Client: The target is a peptidoglycan binding-like domain-containing protein from Streptomyces: MLRLGDDDPEVLELQLRLNQLGFYYGDFDQNFDDQVEEAVIAFQKKRDIPEEKEKRGVYGFVTRTQLESETKEP

The starting antibody Fv, numbered sequentially along each chain, is: VH: DVKLQESGGGLVQPGGSLKLSCAASGFTFSSYEMSWVRQTPEKRLEWVAYIDDDGSIIYYPDTVKGRFTISRDNAKNTLYLQMNSLKEDTAMYYCARHDLLDKDNQILDVWGAGTTVTVSS VL: DIQMTQSPSSLSASLGGKVTITCKASQDIFGFVAWYQHKPGKGPRLLIHYTSTLQPGIPSRFSGSGSGRDYSFSISNLEPEDIATYYCLQKLLPLTFGGGTKLEIK

Computed backbone of the complex, before any changes:
Amino acid sequence: MLRLGDDDPEVLELQLRLNQLGFYYGDFDQNFDDQVEEAVIAFQKKRDIPEEKEKRGVYGFVTRTQLESETKEP
Amino acid sequence: DVKLQESGGGLVQPGGSLKLSCAASGFTFSSYEMSWVRQTPEKRLEWVAYIDDDGSIIYYPDTVKGRFTISRDNAKNTLYLQMNSLKEDTAMYYCARHDLLDKDNQILDVWGAGTTVTVSS
Amino acid sequence: DIQMTQSPSSLSASLGGKVTITCKASQDIFGFVAWYQHKPGKGPRLLIHYTSTLQPGIPSRFSGSGSGRDYSFSISNLEPEDIATYYCLQKLLPLTFGGGTKLEIK
């Protein structure tokens, strides 16, 4: 589970996958900043991921499963 | 046959406006993300606008932001580029399709033949 | 934005020969590179995506390789139809193209 403030190699993969779909245009720096959070929220909303299944702005199992199904592993 | 056909190019004065169209056929237009790419007189290719399948995600580089508007009409299988306040924008303008079928997103796999825009006094 | 430095800007080669074009990215692009052929009066034609994957219908004499920031594109057994300008494209958004390589056959 990744969220605002995390600095993790998995954030780099998240940034690259969100970029592939046009949700993220920031740096590929492994830092889960406000821009990454906004991109996760936008992806969750566009894919109709229910807030009760996963909190907006948090990259957990539900959001990861959807994002990985749509994007190429870098 | 997958085909894209641009139209609406022409000669325009600096500060003027022009609207380009791109007619799509041979594929389900509403399922594909689209872009406008231009080729300058110096033969450089520049990405100038992006729109996702339903128009909810749009991108412009700073060089055209605020002056260009990309839009689409999925019922008419048509992509548009409204260009305002024209200045150093002389180029051949192409519409191009993003291939989403192999999850290698952002591949411009099909392009039109282009339409020429000339900004001249 | 990621800059793509494409070399050389022009080439002249013999029929049946081999040429190699390179692109260097300003940062790692994780293999997200494509190569295009562009002839006057036509739209660019996608040849190779994701470093080395040939598009359907593209002859195997076209090839690509590379990793990190450094990518190469080669044409072997040059034919007259290969006269064109070639571009690399890095596919991380925002998209950016190399400056192009004009290929002539002598």

Consultant: Every structure and outcome here is computed rather than measured, with changes in binding reflecting how a model rates each variant's interface.

Client: What does Q to W at position 106, in heavy CDR-H3, do?

Consultant: It ranks worse than the start. Glutamine only grazes target Q20, whereas tryptophan rests against it and hydrogen-bonds to its backbone. The added contact brings no benefit, perhaps because the ring is awkward to accommodate.

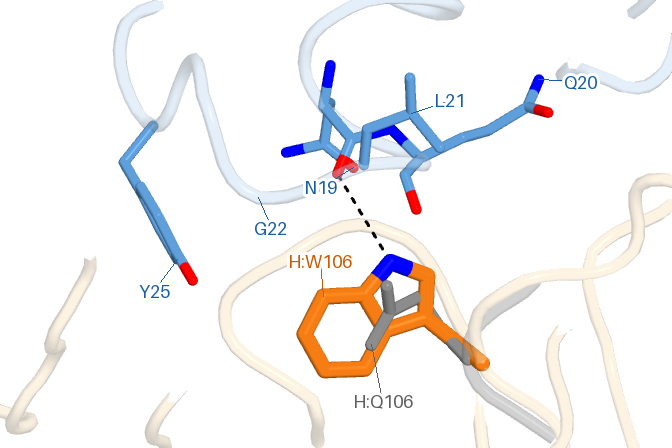
Heavy Q to W at position 106 near target N19, Q20 and L21, with the old side chain gray, the new one orange and target residues blue. Throughout, dashed lines are the polar contacts of just the one model drawn; the discussion ignores those that don't recur across predictions.

Client: And L to V at position 92, in light CDR-L3?

Consultant: The ranking hardly moves. Leucine reaches target L16 and F28, while the shorter valine keeps only F28, and light F30 loses target L12. This hydrophobic patch seems to tolerate some trimming, but leucine stays.

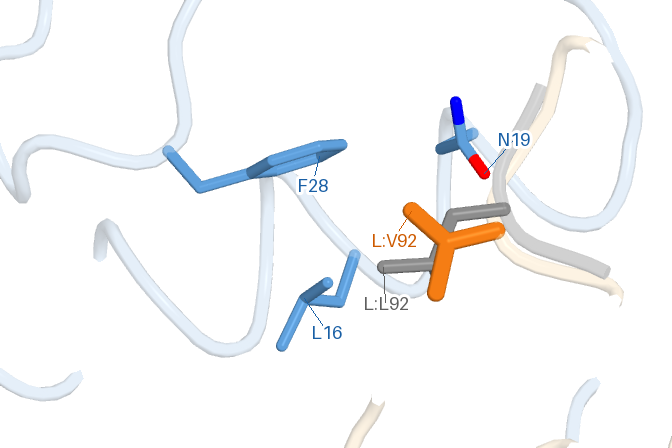
Light L to V at position 92, with target L16, N19 and F28.

Client: How about D to Y at position 54, in heavy CDR-H2?

Consultant: The modelled interface deteriorates. Heavy D54, like D52 and D53, forms a salt bridge with target K46. The uncharged tyrosine merely brushes that lysine, so the lost charge pairing is the likely cost.

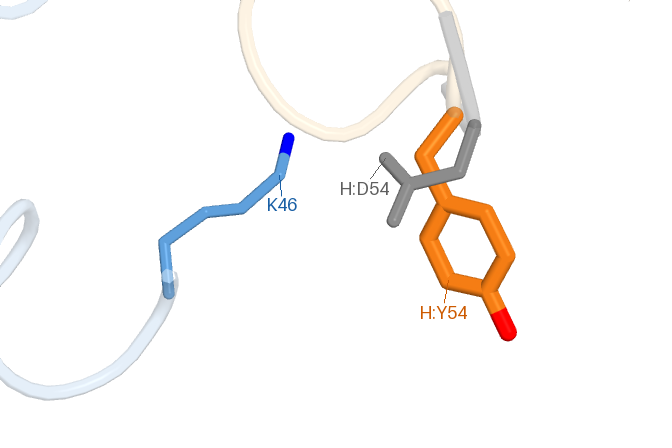
Heavy D to Y at position 54, with target K46.

Client: Suppose the heavy chain takes D to Y at position 52 and Q to T at position 106.

Consultant: That variant ranks about level and is not kept. Heavy Y52 gives up the salt bridge but lies against target K46 and hydrogen-bonds to the target L21 backbone. Heavy T106 makes no lasting contact, while heavy N105 gains a hydrogen bond to target Q20. Gains may be offsetting losses.

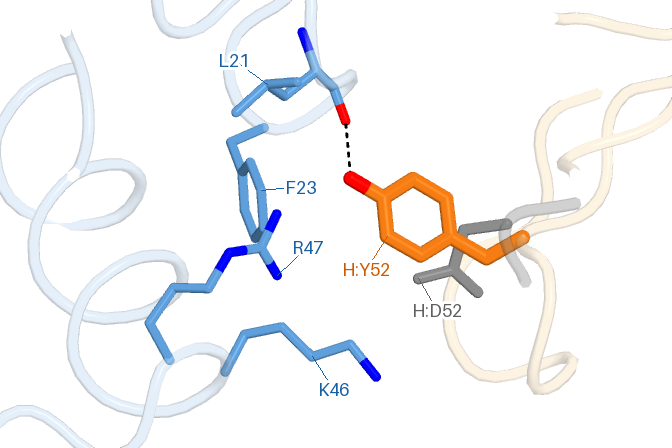
Heavy D to Y at position 52, with target L21, F23, K46 and R47.

Client: What about V to L at position 33, in light CDR-L1?

Consultant: It is expected to be a stronger binder and becomes the best design so far. Neither residue holds a contact with the target, so contacts don't explain the gain. Leucine might support the loop from within.

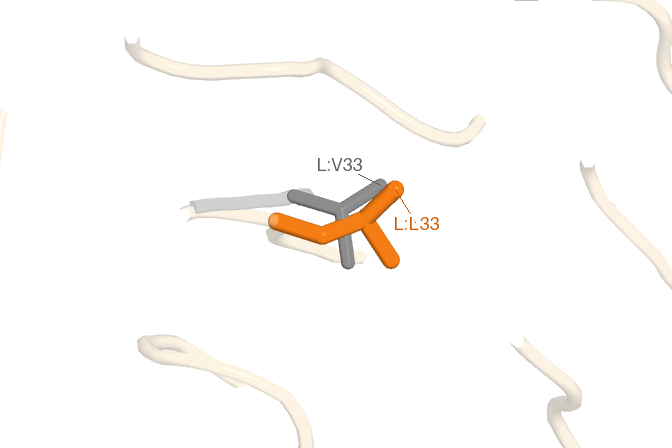
Light V to L at position 33, with no target residue close enough to draw.

Client: Building on that, K to P at position 103, in heavy CDR-H3?

Consultant: By the model, it is less likely to bind. Lysine lies along target S69 and T71, and proline shifts to E70 and T71. Proline restricts the backbone and lacks an amide hydrogen, either of which could disfavor it here.

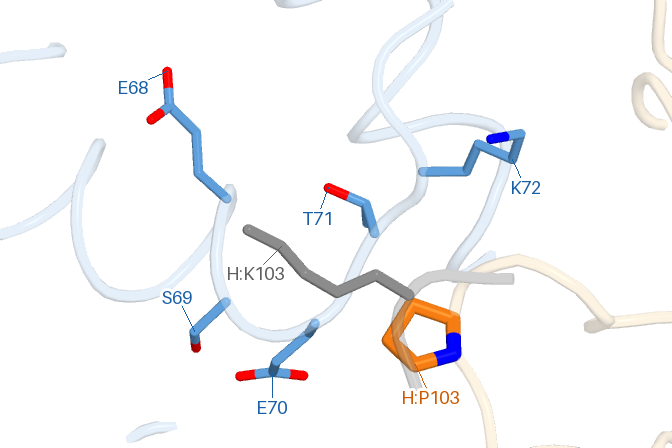
Heavy K to P at position 103, with target E68 through K72.

Client: What happens with heavy L to R at position 100, in CDR-H3, plus light L to G at position 92?

Consultant: This ranks far worse, and the model cannot place the antibody reliably. Beforehand, heavy L100 skims target Q20, L21 and E70, and light L92 covers target L16 and F28. Introducing a bulky charge or removing hydrophobic cover could be responsible, but the pair doesn't separate them.

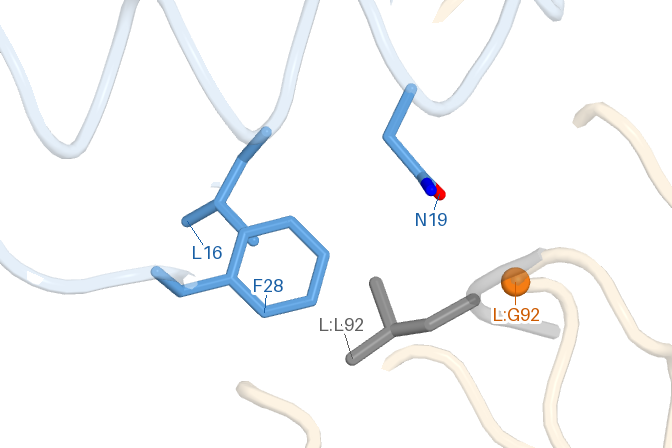
Light L to G at position 92, laid onto the earlier design's pose, with target L16, N19 and F28.

Client: And heavy E to A at position 33, in CDR-H1, with heavy L to I at position 100?

Consultant: The modelled interface improves, making this the best design so far. Heavy E33 and L100 only graze the target, both near L21, and their replacements make no persistent contact. Heavy Q106 gains a hydrogen bond to the target E70 backbone. Removing a charge beside a leucine may help, though neither substitution can be credited alone.

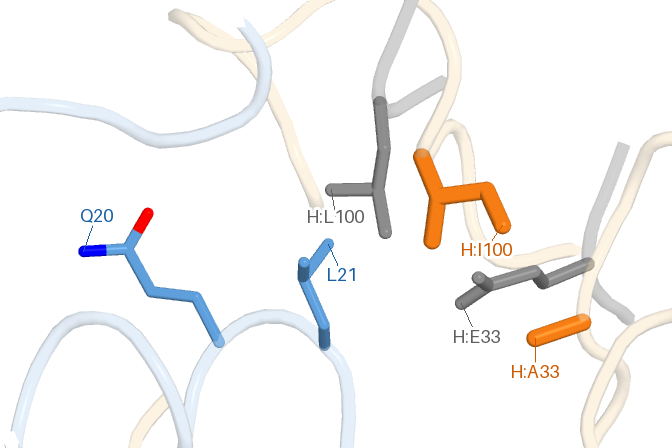
Heavy L to I at position 100 and E to A at position 33, with target Q20 and L21.

Client: How does heavy K to Y at position 103 fare?

Consultant: A weaker binder is expected. Both residues lie against target E70 and T71, but with tyrosine the backbone-to-backbone hydrogen bond to target K72 disappears. The ring may shift the loop out of alignment.

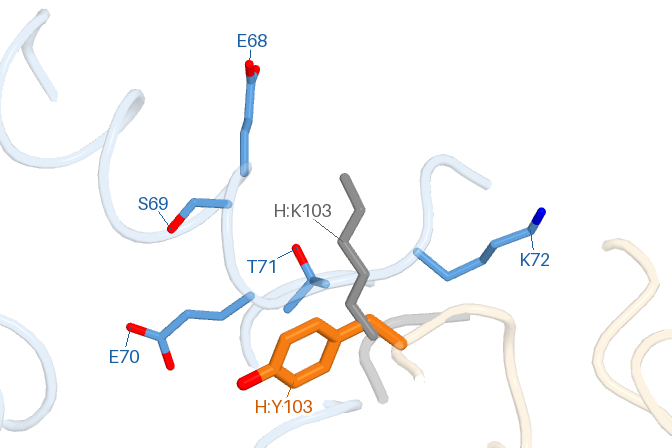
Heavy K to Y at position 103, with target E68 through K72.

Client: What of heavy Q to L at position 106 together with light K to L at position 91, in CDR-L3?

Consultant: The pair ranks better and is now the best design so far. Heavy L106 trades the bond to target E70 for a snug contact with Q20. Light K91 skims target N19 and Q20, while L91 has no steady partner. Heavy K103 and N105 gain hydrogen bonds to the backbones of target E68 and E70 respectively, and K103 leans on K72, though light L93 loses its packing against target N19. Less polar side chains may let the loops settle, but the credit is shared.

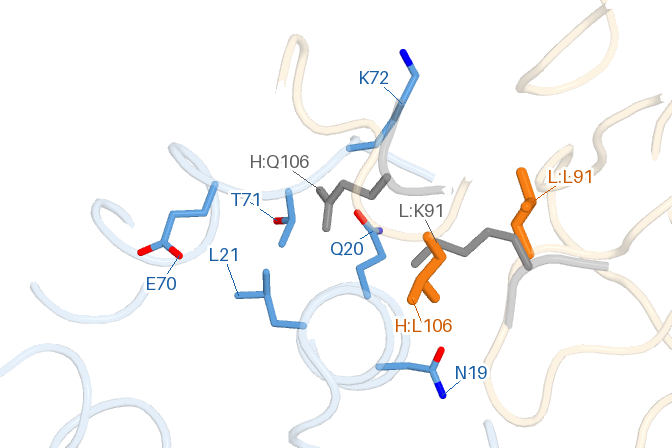
Heavy Q to L at position 106 and light K to L at position 91, with target N19 through L21 and E70 through K72.

Client: Consider heavy Y to F at position 50, in CDR-H2, and light F to W at position 30, in CDR-L1.

Consultant: The modelled interface is essentially unchanged, so neither is adopted. Either heavy-chain ring just brushes target L21 and G22. Light W30 keeps target L12 and L16 and adds F28 and P74, yet the wider coverage earns this pair nothing.

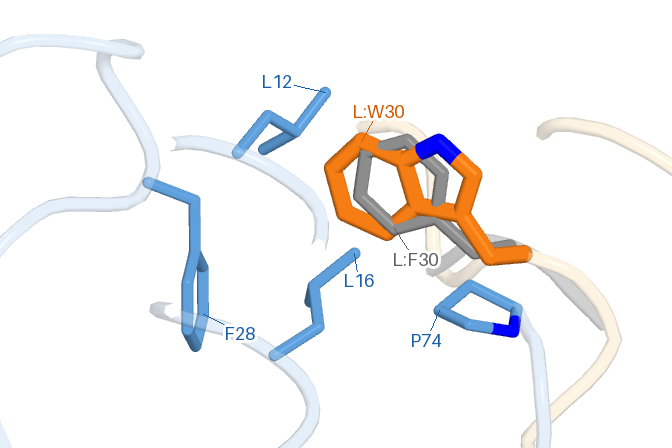
Light F to W at position 30, with target L12, L16, F28 and P74.

Client: What if heavy CDR-H3 takes K to G at position 103 and N to P at position 105?

Consultant: It ranks about the same and is set aside. Glycine gives up the lysine's contacts along target E68 through K72. Proline keeps the asparagine's contact with target Q20 and L21 but loses its bond to E70. The lysine thus looks dispensable, at least alongside heavy P105.

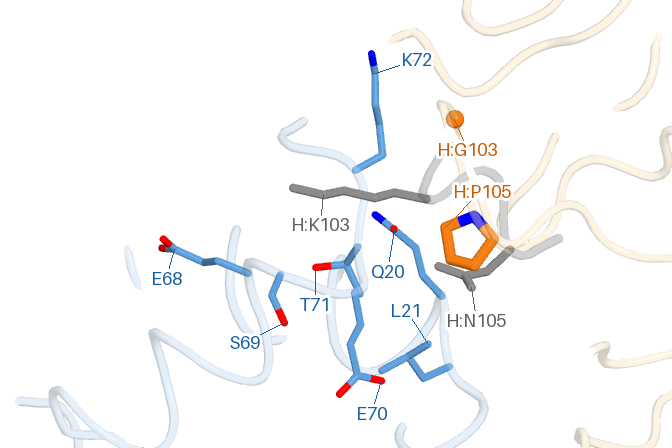
Heavy K to G at position 103 and N to P at position 105, with target Q20, L21 and E68 through K72.

Client: And heavy L to Y at position 106?

Consultant: The model finds it far less likely to bind. Leucine simply rests on target Q20. Tyrosine presses against N19 and Q20 and hydrogen-bonds to the backbone there and at G22, but heavy K103 and N105 lose their bonds to target E68 and E70. As with tryptophan, a large ring seems a poor fit.

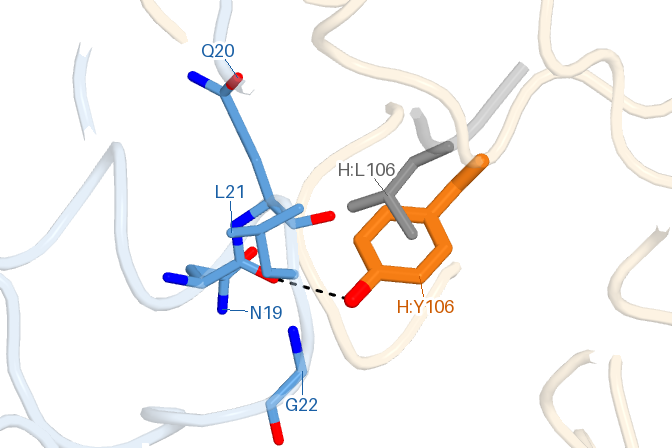
Heavy L to Y at position 106, with target N19 through G22.

Client: How about heavy D to G at position 104, in CDR-H3, with light L to V at position 93, in CDR-L3?

Consultant: The variant ranks worse. Heavy position 104 swaps a salt bridge with target K72 for a backbone bond to E70, and heavy D102 takes over the bridge. Light V93 keeps the backbone bond to target N19 and adds contact with Y25. Heavy N105 and L106 gain contacts at target Q20 and N19, while heavy K103 and N105 lose their bonds to target E68 and E70. Glycine may loosen the loop, but neither substitution is isolated.

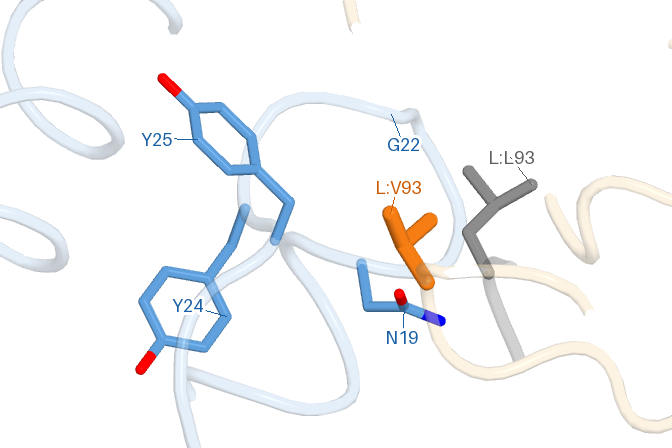
Light L to V at position 93, with target N19, G22, Y24 and Y25.

Client: What does heavy K to P at position 103 do in the current background?

Consultant: Here the modelled interface deteriorates sharply. Lysine bonds to the target E68 backbone and runs along S69 through K72, while proline only skims the surface. Since glycine is tolerated in the earlier pair, proline's constraint is a likelier cause than the missing charge.

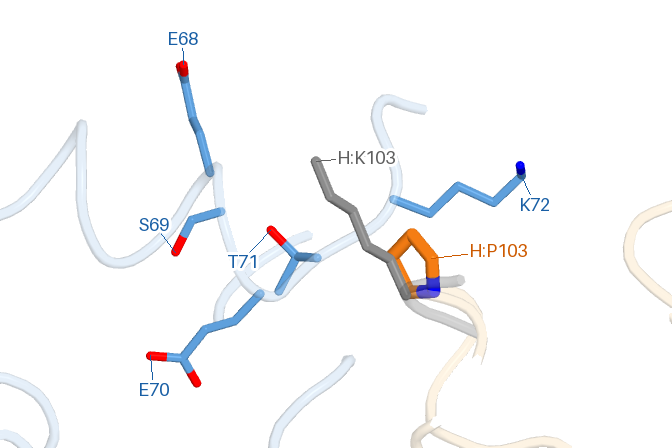
Heavy K to P at position 103, with target E68 through K72.

Client: And Y to M at position 59, in heavy CDR-H2?

Consultant: It is about as likely to bind, by the model, so tyrosine stays. Both side chains lie against target Y25, suggesting that a flexible hydrophobic group can stand in for the ring.

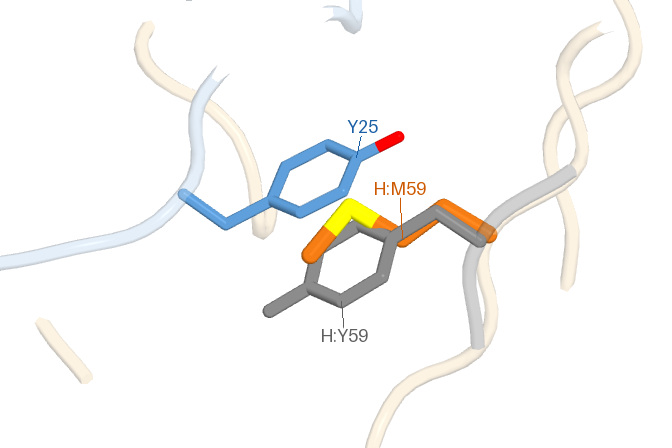
Heavy Y to M at position 59, with target Y25.

Client: What about light F to Y at position 30?

Consultant: It ranks better and becomes the best design so far. Tyrosine keeps target L16 but lets go of L12. Heavy W47 gains contact with target Y25, and heavy Y59 replaces heavy I57 against target G22, bonding to its backbone. The heavy-chain bonds to target E68 and E70 vanish, so they appear inessential. The hydroxyl has no evident partner, and the gain may come from a shift in pose.

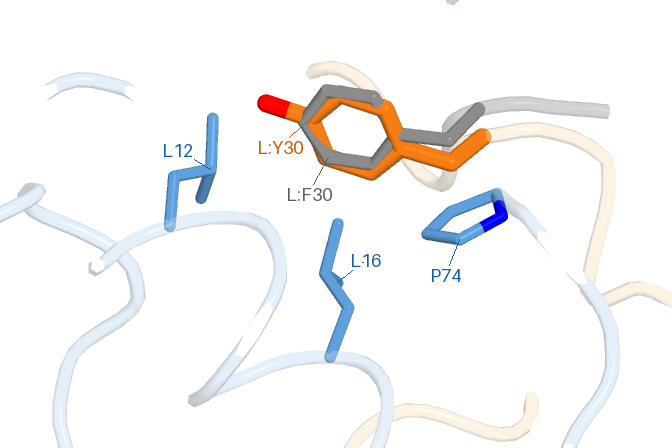
Light F to Y at position 30, with target L12, L16 and P74.

Client: Which design is best overall?

Consultant: That one, which ranks far better than the start and has a confidently predicted interface. Its heavy chain carries E to A at position 33, L to I at position 100 and Q to L at position 106. Its light chain carries F to Y at position 30, V to L at position 33 and K to L at position 91.

The sequence is: VH: DVKLQESGGGLVQPGGSLKLSCAASGFTFSSYAMSWVRQTPEKRLEWVAYIDDDGSIIYYPDTVKGRFTISRDNAKNTLYLQMNSLKEDTAMYYCARHDILDKDNLILDVWGAGTTVTVSS VL: DIQMTQSPSSLSASLGGKVTITCKASQDIYGFLAWYQHKPGKGPRLLIHYTSTLQPGIPSRFSGSGSGRDYSFSISNLEPEDIATYYCLQLLLPLTFGGGTKLEIK

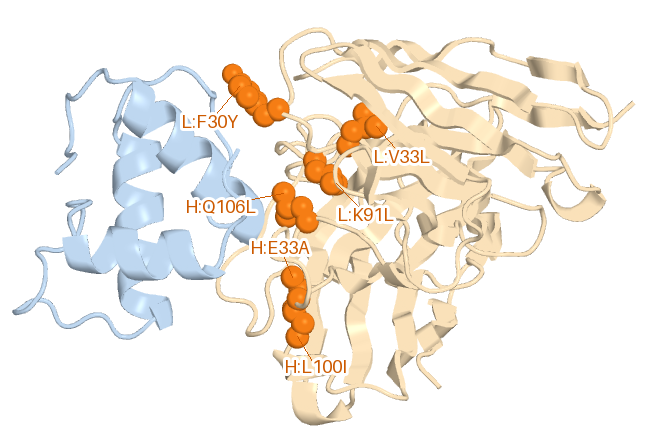
The whole final complex, with the target pale blue, the binder pale orange and side chains that differ from the start as orange spheres.

Client: So what does this target want from a binder?

Consultant: The predictions favor acidic residues at heavy 52 to 54 around target K46, and hydrophobic cover for target L16 and F28 from light Y30 and L92. Target Y25 draws nonpolar contact from heavy W47 and Y59 and light L93 and P94. Target N19 bonds to the backbones of light L91 and L93, light F32 meets target Q20 and P74, and heavy K103 follows target E70 through K72.

Near target N19 through L21, the predictions prefer modest nonpolar side chains at heavy 33, 100 and 106 and light 91, though that evidence comes from pairs. They also favor leucine at light 33, away from the target. They disfavor large aromatics at heavy 106, proline or tyrosine at heavy 103, tyrosine at heavy 54, arginine at heavy 100 combined with glycine at light 92, and glycine at heavy 104 combined with valine at light 93.